# Changing a Nanobody Against a DUF1488 Domain-Containing Protein

The target is a DUF1488 domain-containing protein from Rhodopseudomonas, and the binder is a nanobody. Each chain is numbered sequentially as shown.

Target sequence: MAFTSGSFQGYDEDRSVVLFSMINGDSEVPCAISADAMDFIDGAKRTAPAQREQQFMRLRASIESRAERKFARAELEGRPAGIILRSIDFR

Starting nanobody, the first reference: QVQLVESGGGLVQAGGSLRLSCAASGFTNRPYYNYWYRQAPGKEREWVAAISVDDGSTRYADSVKGRFTISRDNAKNTVYLQMNSLKPEDTAVYYCNVIQLDRKGYFEAYWGQGTQVTVSA

Structure prediction before any mutation:
Amino acid sequence: MAFTSGSFQGYDEDRSVVLFSMINGDSEVPCAISADAMDFIDGAKRTAPAQREQQFMRLRASIESRAERKFARAELEGRPAGIILRSIDFR
Amino acid sequence: QVQLVESGGGLVQAGGSLRLSCAASGFTNRPYYNYWYRQAPGKEREWVAAISVDDGSTRYADSVKGRFTISRDNAKNTVYLQMNSLKPEDTAVYYCNVIQLDRKGYFEAYWGQGTQVTVSA
Repeated sequence: MAFTSGSFQGYDEDRSVVLFSMINGDSEVPCAISADAMDFIDGAKRTAPAQREQQFMRLRASIESRAERKFARAELEGRPAGIILRSIDFR
Repeated sequence: QVQLVESGGGLVQAGGSLRLSCAASGFTNRPYYNYWYRQAPGKEREWVAAISVDDGSTRYADSVKGRFTISRDNAKNTVYLQMNSLKPEDTAVYYCNVIQLDRKGYFEAYWGQGTQVTVSA
């Protein structure tokens, strides 16, 4: 089954995460990536909240590739089950 | 806390139309996933449609594609499901669903109480 791009839901400043989704067949899988993880990929020290959407879009291929890896390993979390990417997932 | 109230259900003849509404309260500037699900008697709850809050993009289950339209009124914090060309197999309780990340970094789902849609032959 193809695991493909879904939608961008936005930057949650209160939780310091970007919400997005991936598509697995007919199912939408909720995903999140922490601001710290994006800074780690990017080599950034501090990124302003207003730049987080642009940062995500620039890094999207790398982020989605790692989400696919976690999905393939059944590393889903939460209720509903989804993929949460943190800095550790990129080291 | 997020609260979701669905409305607009009822009894309709096959081929007819209904418009469901989901009024949301208790969340503001935070992104979230917005979905419609449905559950027919004796069946598992199934996904029907999704809308992105950010770009307005939509997705539909194959069984409803071309007949149902999800939309959002951001000013009213309300999501709609326009259901056209209804069939008896669309009979179900329809649920509005919101998913957000909680403070501990886990996904949390919010559900309304549901609204009954009954499609007679």

Every structure and every change in binding described here is a computer model's prediction; none has been observed in an experiment.

1. Q: Phe107, in the nanobody's CDR3, packs against the target's Pro30, Cys31, Pro80, Gly82 and Ile84, and its backbone hydrogen-bonds with that of the target's Arg79. Is the F107W variant predicted to bind the target more strongly than the reference?

A: No, it appears to bind far more weakly, and the reference stays. The model finds no placement it trusts, so the new contacts can't be read. Tryptophan is also aromatic but larger, and the likely problem is that this site has little use for the extra bulk.

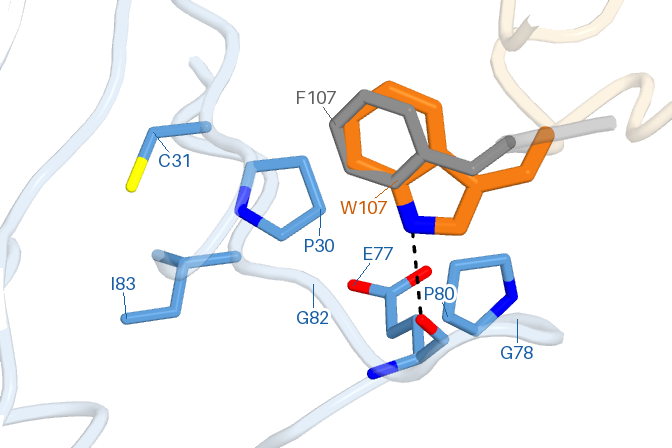
Close-up of F107W, with the old side chain in gray, the new one in orange and target residues, including Pro30, Cys31, Pro80 and Gly82, in blue. Throughout, dashed lines are the polar contacts of just the one model drawn; the text follows the consensus of the predictions, so the two can differ.

2. Q: Tyr33, in CDR1, packs on the target's Gln9, Leu19, Phe20 and Pro30, and its side chain hydrogen-bonds to the backbone of Phe20 and Cys31. Which direction does predicted binding move with Y33M?

A: Downward, so the reference is kept. Met33 packs on the same four target residues but loses both hydrogen bonds. Nearby gains, including a salt bridge from the binder's Arg59 to the target's Glu28, don't make up for it in the prediction. Methionine has no hydroxyl, which probably accounts for much of the loss.

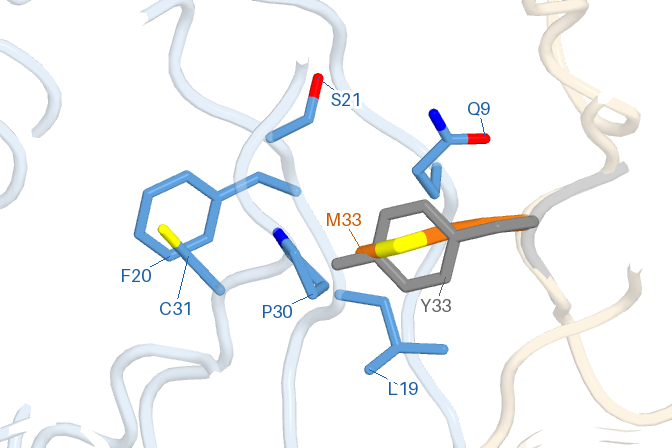
Close-up of Y33M beside the target's Gln9, Leu19, Phe20, Pro30 and Cys31.

3. Q: Three changes come together here: Y33W in CDR1, and A50W and R59G in CDR2. Ala50 lies lightly against the target's Glu28, while Arg59 packs on its Ile23. What is the expected affinity change for the Y33W/A50W/R59G variant?

A: A large decrease, and the reference stands. The modelled complex is too uncertain to show what replaces the old contacts. Tryptophan can't supply tyrosine's hydroxyl at 33, and glycine has no side chain to cover Ile23, but the three effects can't be separated.

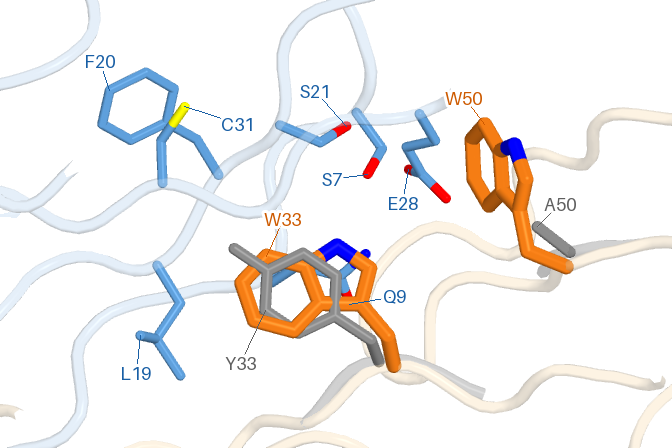
Close-up of Y33W and A50W, with the target's Gln9, Leu19, Phe20, Glu28 and Cys31 among the residues drawn.

4. Q: Now Y32I in CDR1 joins R103Y and A109S in CDR3. Tyr32 lightly touches the target's Gln9 and Leu19, Arg103 packs on Arg15 despite their like charges, and Ala109 sits at the edge of Arg79 and Pro80. Is the Y32I/R103Y/A109S variant predicted to bind the target more strongly?

A: No, it appears to bind far more weakly, and nothing is carried forward. R103Y removes a like-charge pairing, yet any relief is not enough to rescue the group. With no dependable pose, the contacts don't reveal which change does the harm.

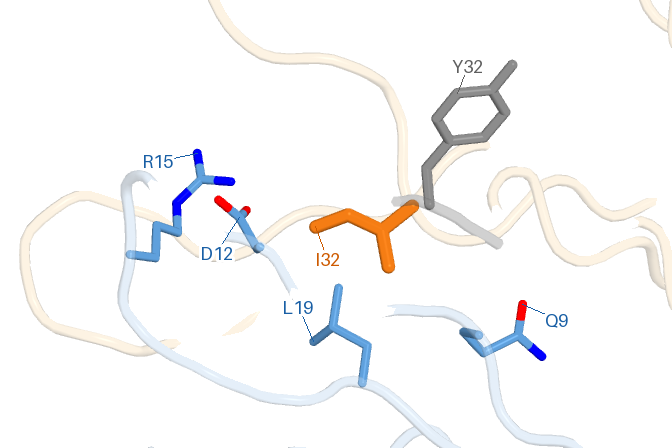
Close-up of Y32I near the target's Gln9, Asp12, Arg15 and Leu19.

5. Q: Glu108, in CDR3, only grazes the target's Arg79 and Pro80. Which direction does predicted binding move with E108Y?

A: Nowhere; it stays about flat, and the reference is unchanged. Tyr108 grazes the same two residues, while the binder's Tyr106 picks up packing on the target's Glu77. A side chain at the margin probably has little influence, whether charged or aromatic.

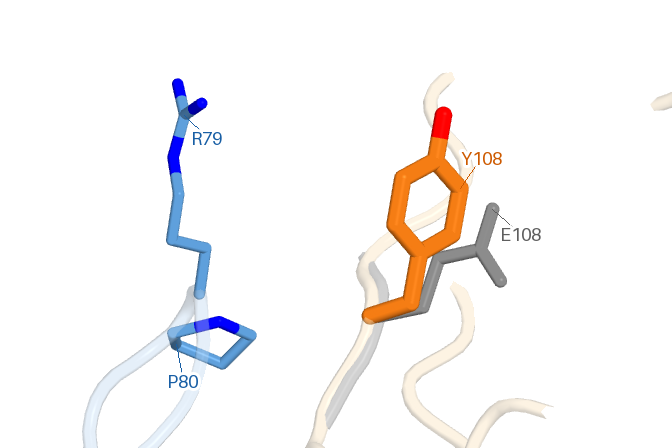
Close-up of E108Y beside the target's Arg79 and Pro80.

6. Q: Asp102, in CDR3, reaches the target's Arg15 through a hydrogen bond made by its own backbone. What is the expected affinity change for the D102S variant?

A: An increase, so D102S is carried forward into a new reference. Ser102 keeps the backbone hydrogen bond. Elsewhere, the binder's Arg59 gains a side-chain hydrogen bond to the backbone of the target's Asp26, and Leu101 trades packing on Ala32 for packing on Ile84. Since the key contact doesn't depend on the side chain, losing the aspartate probably costs little; why binding should improve is less clear.

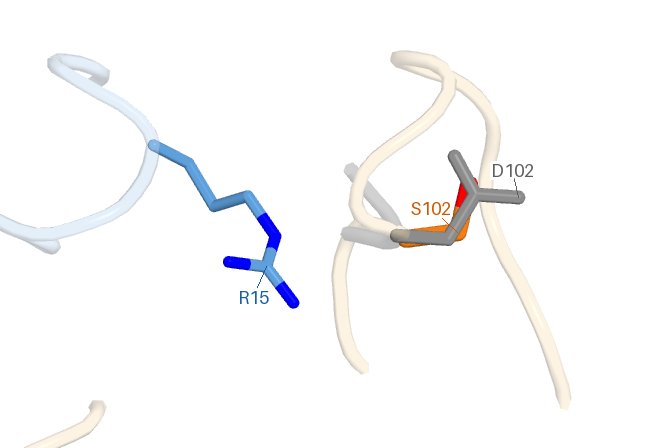
Close-up of D102S beside the target's Arg15.

7. Q: The next variant combines D55S in CDR2 with Y106I and F107W in CDR3. Asp55's side chain hydrogen-bonds to the backbone of the target's Phe8, and Tyr106 lightly touches Gly78 and Ile84. Is D55S/Y106I/F107W predicted to bind the target more strongly than the reference?

A: No, it appears to bind far more weakly, and the reference remains. Trp107 keeps its backbone pairing with Arg79 and packs widely, adding Leu19 and Ala32 but losing Ile84. Ser55, however, holds no steady contact, and the binder's Asp54 no longer packs on Phe8. The weakened grip around Phe8 may contribute, though the changes arrive together.

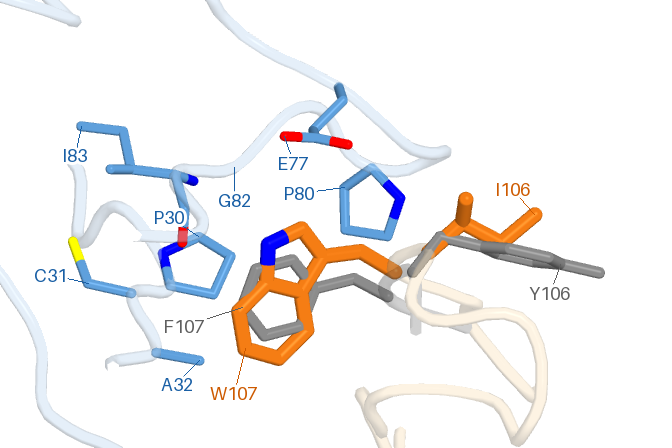
Close-up of Y106I and F107W, with the target's Pro30, Cys31, Ala32, Pro80 and Gly82 among the residues drawn.

8. Q: Arg30, in CDR1, forms a salt bridge with the target's Asp12 but also sits near the like-charged Arg15. Which direction does predicted binding move when R30D is combined with A50L in CDR2 and R103D in CDR3?

A: Sharply downward, leaving the reference in place. Aspartate at 30 would face Asp12 with the same charge, a plausible source of trouble. The model gives no reliable pose, so the share owed to each change stays unknown.

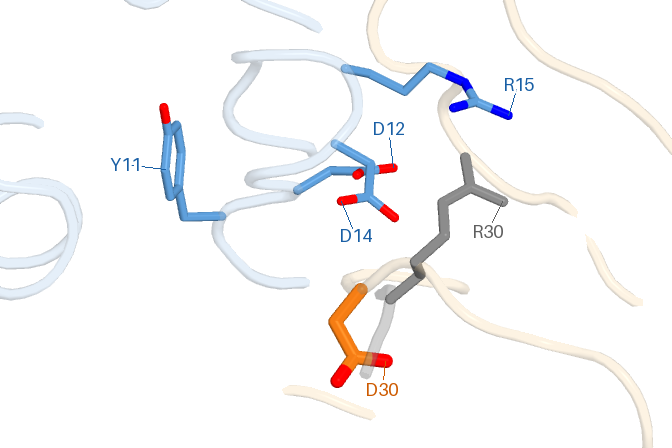
Close-up of R30D, laid onto the earlier design's pose, near the target's Tyr11, Asp12, Asp14 and Arg15.

9. Q: Asp54, in CDR2, packs on the target's Phe8 and Gln9 while lying near the like-charged Glu53; Ile99, in CDR3, packs on Pro80. What is the expected affinity change for the D54T/I99H/F107L variant?

A: A large decrease, and the reference holds. Leucine at 107 is greasy but lacks phenylalanine's aromatic ring, which may matter among these target residues. The pose is too unsure to test that idea or to divide the blame.

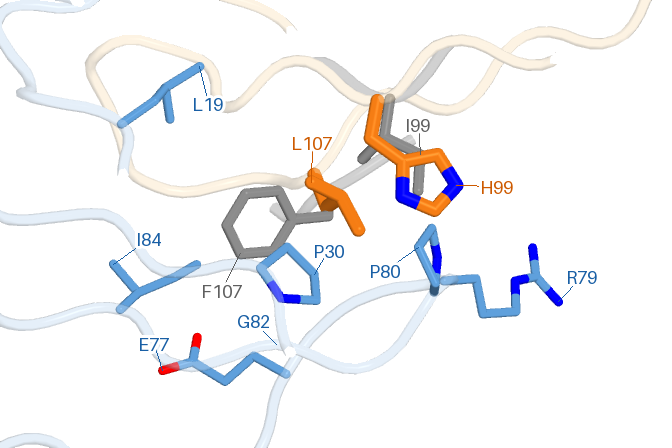
Close-up of I99H and F107L, laid onto the earlier design's pose, with the target's Pro30, Arg79, Pro80, Gly82 and Ile84 among the residues drawn.

10. Q: Y33S in CDR1 is now paired with I99V and F107W in CDR3. Is the Y33S/I99V/F107W variant predicted to bind the target more strongly?

A: No, it appears to bind far more weakly, so the reference does not move. Serine keeps a hydroxyl but gives up tyrosine's large ring, which probably leaves Leu19, Phe20 and Pro30 less well covered. No trustworthy pose emerges, and the result belongs to the group.

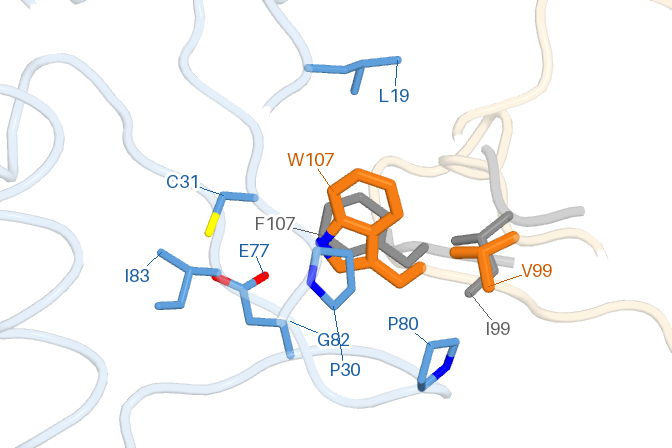
Close-up of I99V and F107W, with the target's Leu19, Pro30, Cys31, Pro80 and Gly82 among the residues drawn.

11. Q: Ser52, in CDR2, hydrogen-bonds through its side chain to the target's Gln9 and to the backbone of Phe8. Which direction does predicted binding move with S52A/I99V/Y106T?

A: Upward, and all three changes pass into the new reference. Ala52 loses both hydrogen bonds and only brushes Ser7 and Gln9. Val99 still packs on Pro80, Thr106 makes light contact with Glu77, Gly78 and Ile84, and the binder's Leu101 regains packing on Ala32. These contacts don't explain the gain, nor show which change brings it.

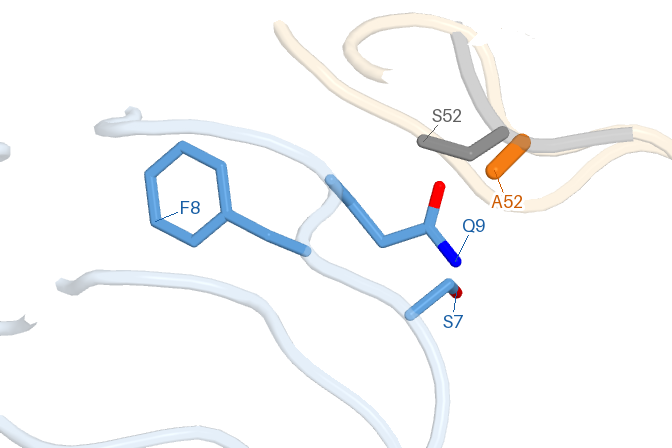
Close-up of S52A beside the target's Ser7, Phe8 and Gln9.

12. Q: Pro31, in CDR1, packs on the target's Gln9, Gly10, Tyr11, Asp12 and Leu19. What is the expected affinity change for the P31L variant?

A: An increase, and P31L joins the reference. Leu31 itself has no steady contact, and the binder's Arg30 loses its salt bridge with Asp12. Tyr32 steps in instead, packing on Gln9 and Gly10 and hydrogen-bonding through its side chain to the backbone of Tyr11. The benefit is probably indirect, through tyrosine's ring and hydroxyl.

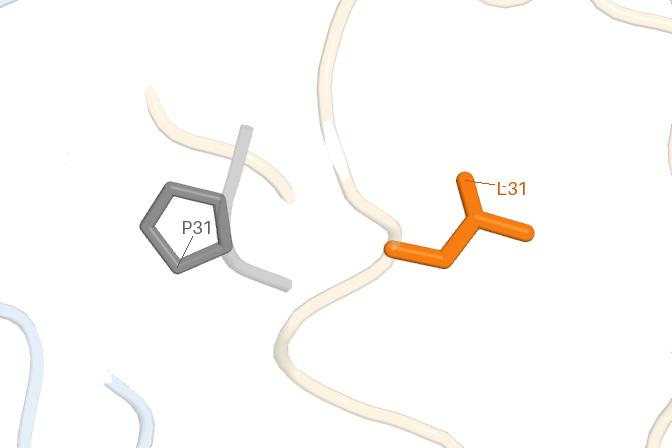
Close-up of P31L, with the old binder laid onto the new pose and no target residue near enough to be drawn.

13. Q: In this reference Asp55 packs on the target's Phe8 and hydrogen-bonds to its backbone through both side chain and backbone. Is the D55S variant predicted to bind the target more strongly?

A: No, it appears to bind more weakly, and the reference is retained. Ser55 keeps the side-chain hydrogen bond but loses the backbone pairing and the packing. The binder's Phe107 also loses contact with Leu19. Serine is polar enough for one bond, but it is smaller and uncharged, and seems a poorer anchor.

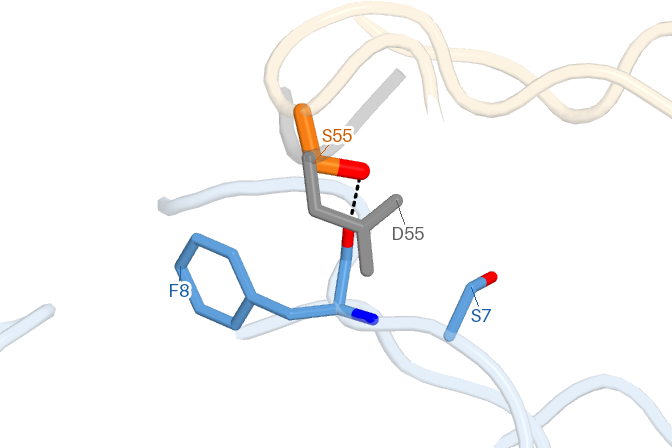
Close-up of D55S beside the target's Ser7 and Phe8.

14. Q: D54I in CDR2 is combined with K104S and F107W in CDR3. Asp54 packs on the target's Phe8, Gln9 and Gly10 and pairs with Gln9 through its backbone; Lys104 has no steady contact. Which direction does predicted binding move?

A: Downward, so none of the changes is adopted. Ile54 packs only on Gln9, and Tyr32 loses its contacts with Gln9, Gly10 and Tyr11. Trp107 even gains a side-chain hydrogen bond to the backbone of Ile83. More contacts at 107 evidently don't offset the losses elsewhere, though the changes can't be judged singly.

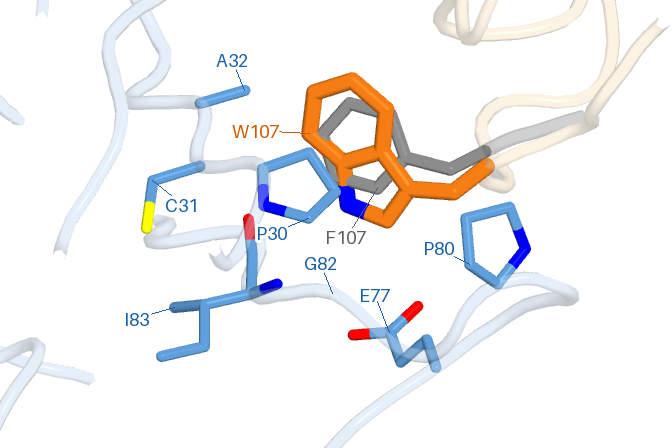
Close-up of F107W, with the target's Pro30, Cys31, Ala32, Pro80 and Ile83 among the residues drawn.

15. Q: Y32L in CDR1 comes with S102P and A109R in CDR3. Ser102 hydrogen-bonds to the target's Arg15, and Ala109 pairs with Arg79, both through their backbones. What is the expected affinity change for the Y32L/S102P/A109R variant?

A: A large decrease, and the reference stays. Leucine can't make Tyr32's side-chain hydrogen bond to Tyr11, one likely loss among several possible ones. The model offers no settled pose to separate them.

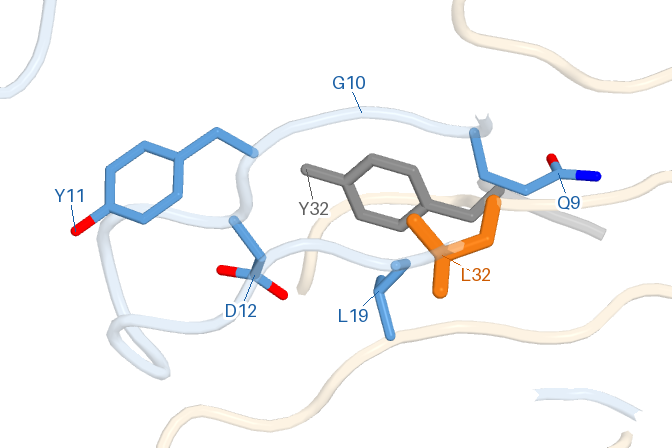
Close-up of Y32L, laid onto the earlier design's pose, near the target's Gln9, Gly10, Tyr11, Asp12 and Leu19.

16. Q: Tyr32 packs on the target's Gln9, Gly10, Asp12 and Leu19, besides its bond to Tyr11. Is the Y32V variant, changed there alone, predicted to bind the target more strongly?

A: No, it appears to bind more weakly, and the reference is unchanged. Val32 merely brushes Gln9. Leu31 turns to Gly10, Tyr11 and Asp12, but that doesn't compensate. Valine lacks both the ring and the hydroxyl, which fits the loss.

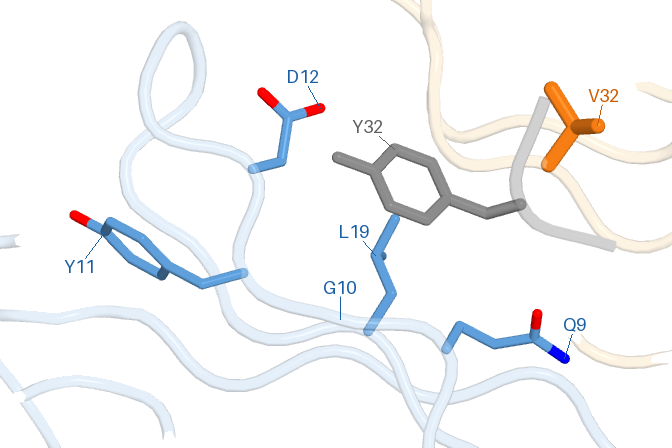
Close-up of Y32V near the target's Gln9, Gly10, Tyr11, Asp12 and Leu19.

The best design overall is therefore the reference carrying D102S, S52A, I99V, Y106T and P31L, predicted to bind far more strongly than the starting nanobody.

Final sequence: QVQLVESGGGLVQAGGSLRLSCAASGFTNRLYYNYWYRQAPGKEREWVAAIAVDDGSTRYADSVKGRFTISRDNAKNTVYLQMNSLKPEDTAVYYCNVVQLSRKGTFEAYWGQGTQVTVSA

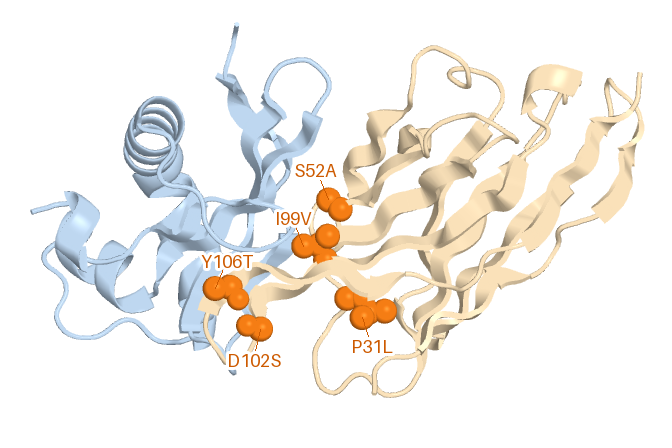
The whole final complex, with the target in pale blue, the binder in pale orange and side chains that differ from the start shown as orange spheres.

What does this target want from a binder? The predictions favor aromatic side chains with a hydroxyl at 32 and 33, able to cover Gln9, Leu19 and their neighbors while hydrogen-bonding to the target's backbone. Valine at 32 and methionine at 33 each fall short when tested alone. At 107 they favor phenylalanine against Pro30, Cys31 and Gly82: tryptophan loses alone and in every group, while leucine is tried only in a losing group. Aspartate at 55 is worth keeping for its hold on Phe8.

At 102, a small serine is favored over aspartate, with the backbone bond to Arg15 preserved. Leucine at 31 seems to help by letting Tyr32 engage. Alanine at 52, valine at 99 and threonine at 106 are favored only as a set, and position 108 appears tolerant. Changes at 30, 50, 54, 59, 103 and 109 are seen only within losing groups, so caution there is sensible but unproven. Above all, the predictions advise against trading a well-fitted side chain for a bulkier one just to collect more contacts.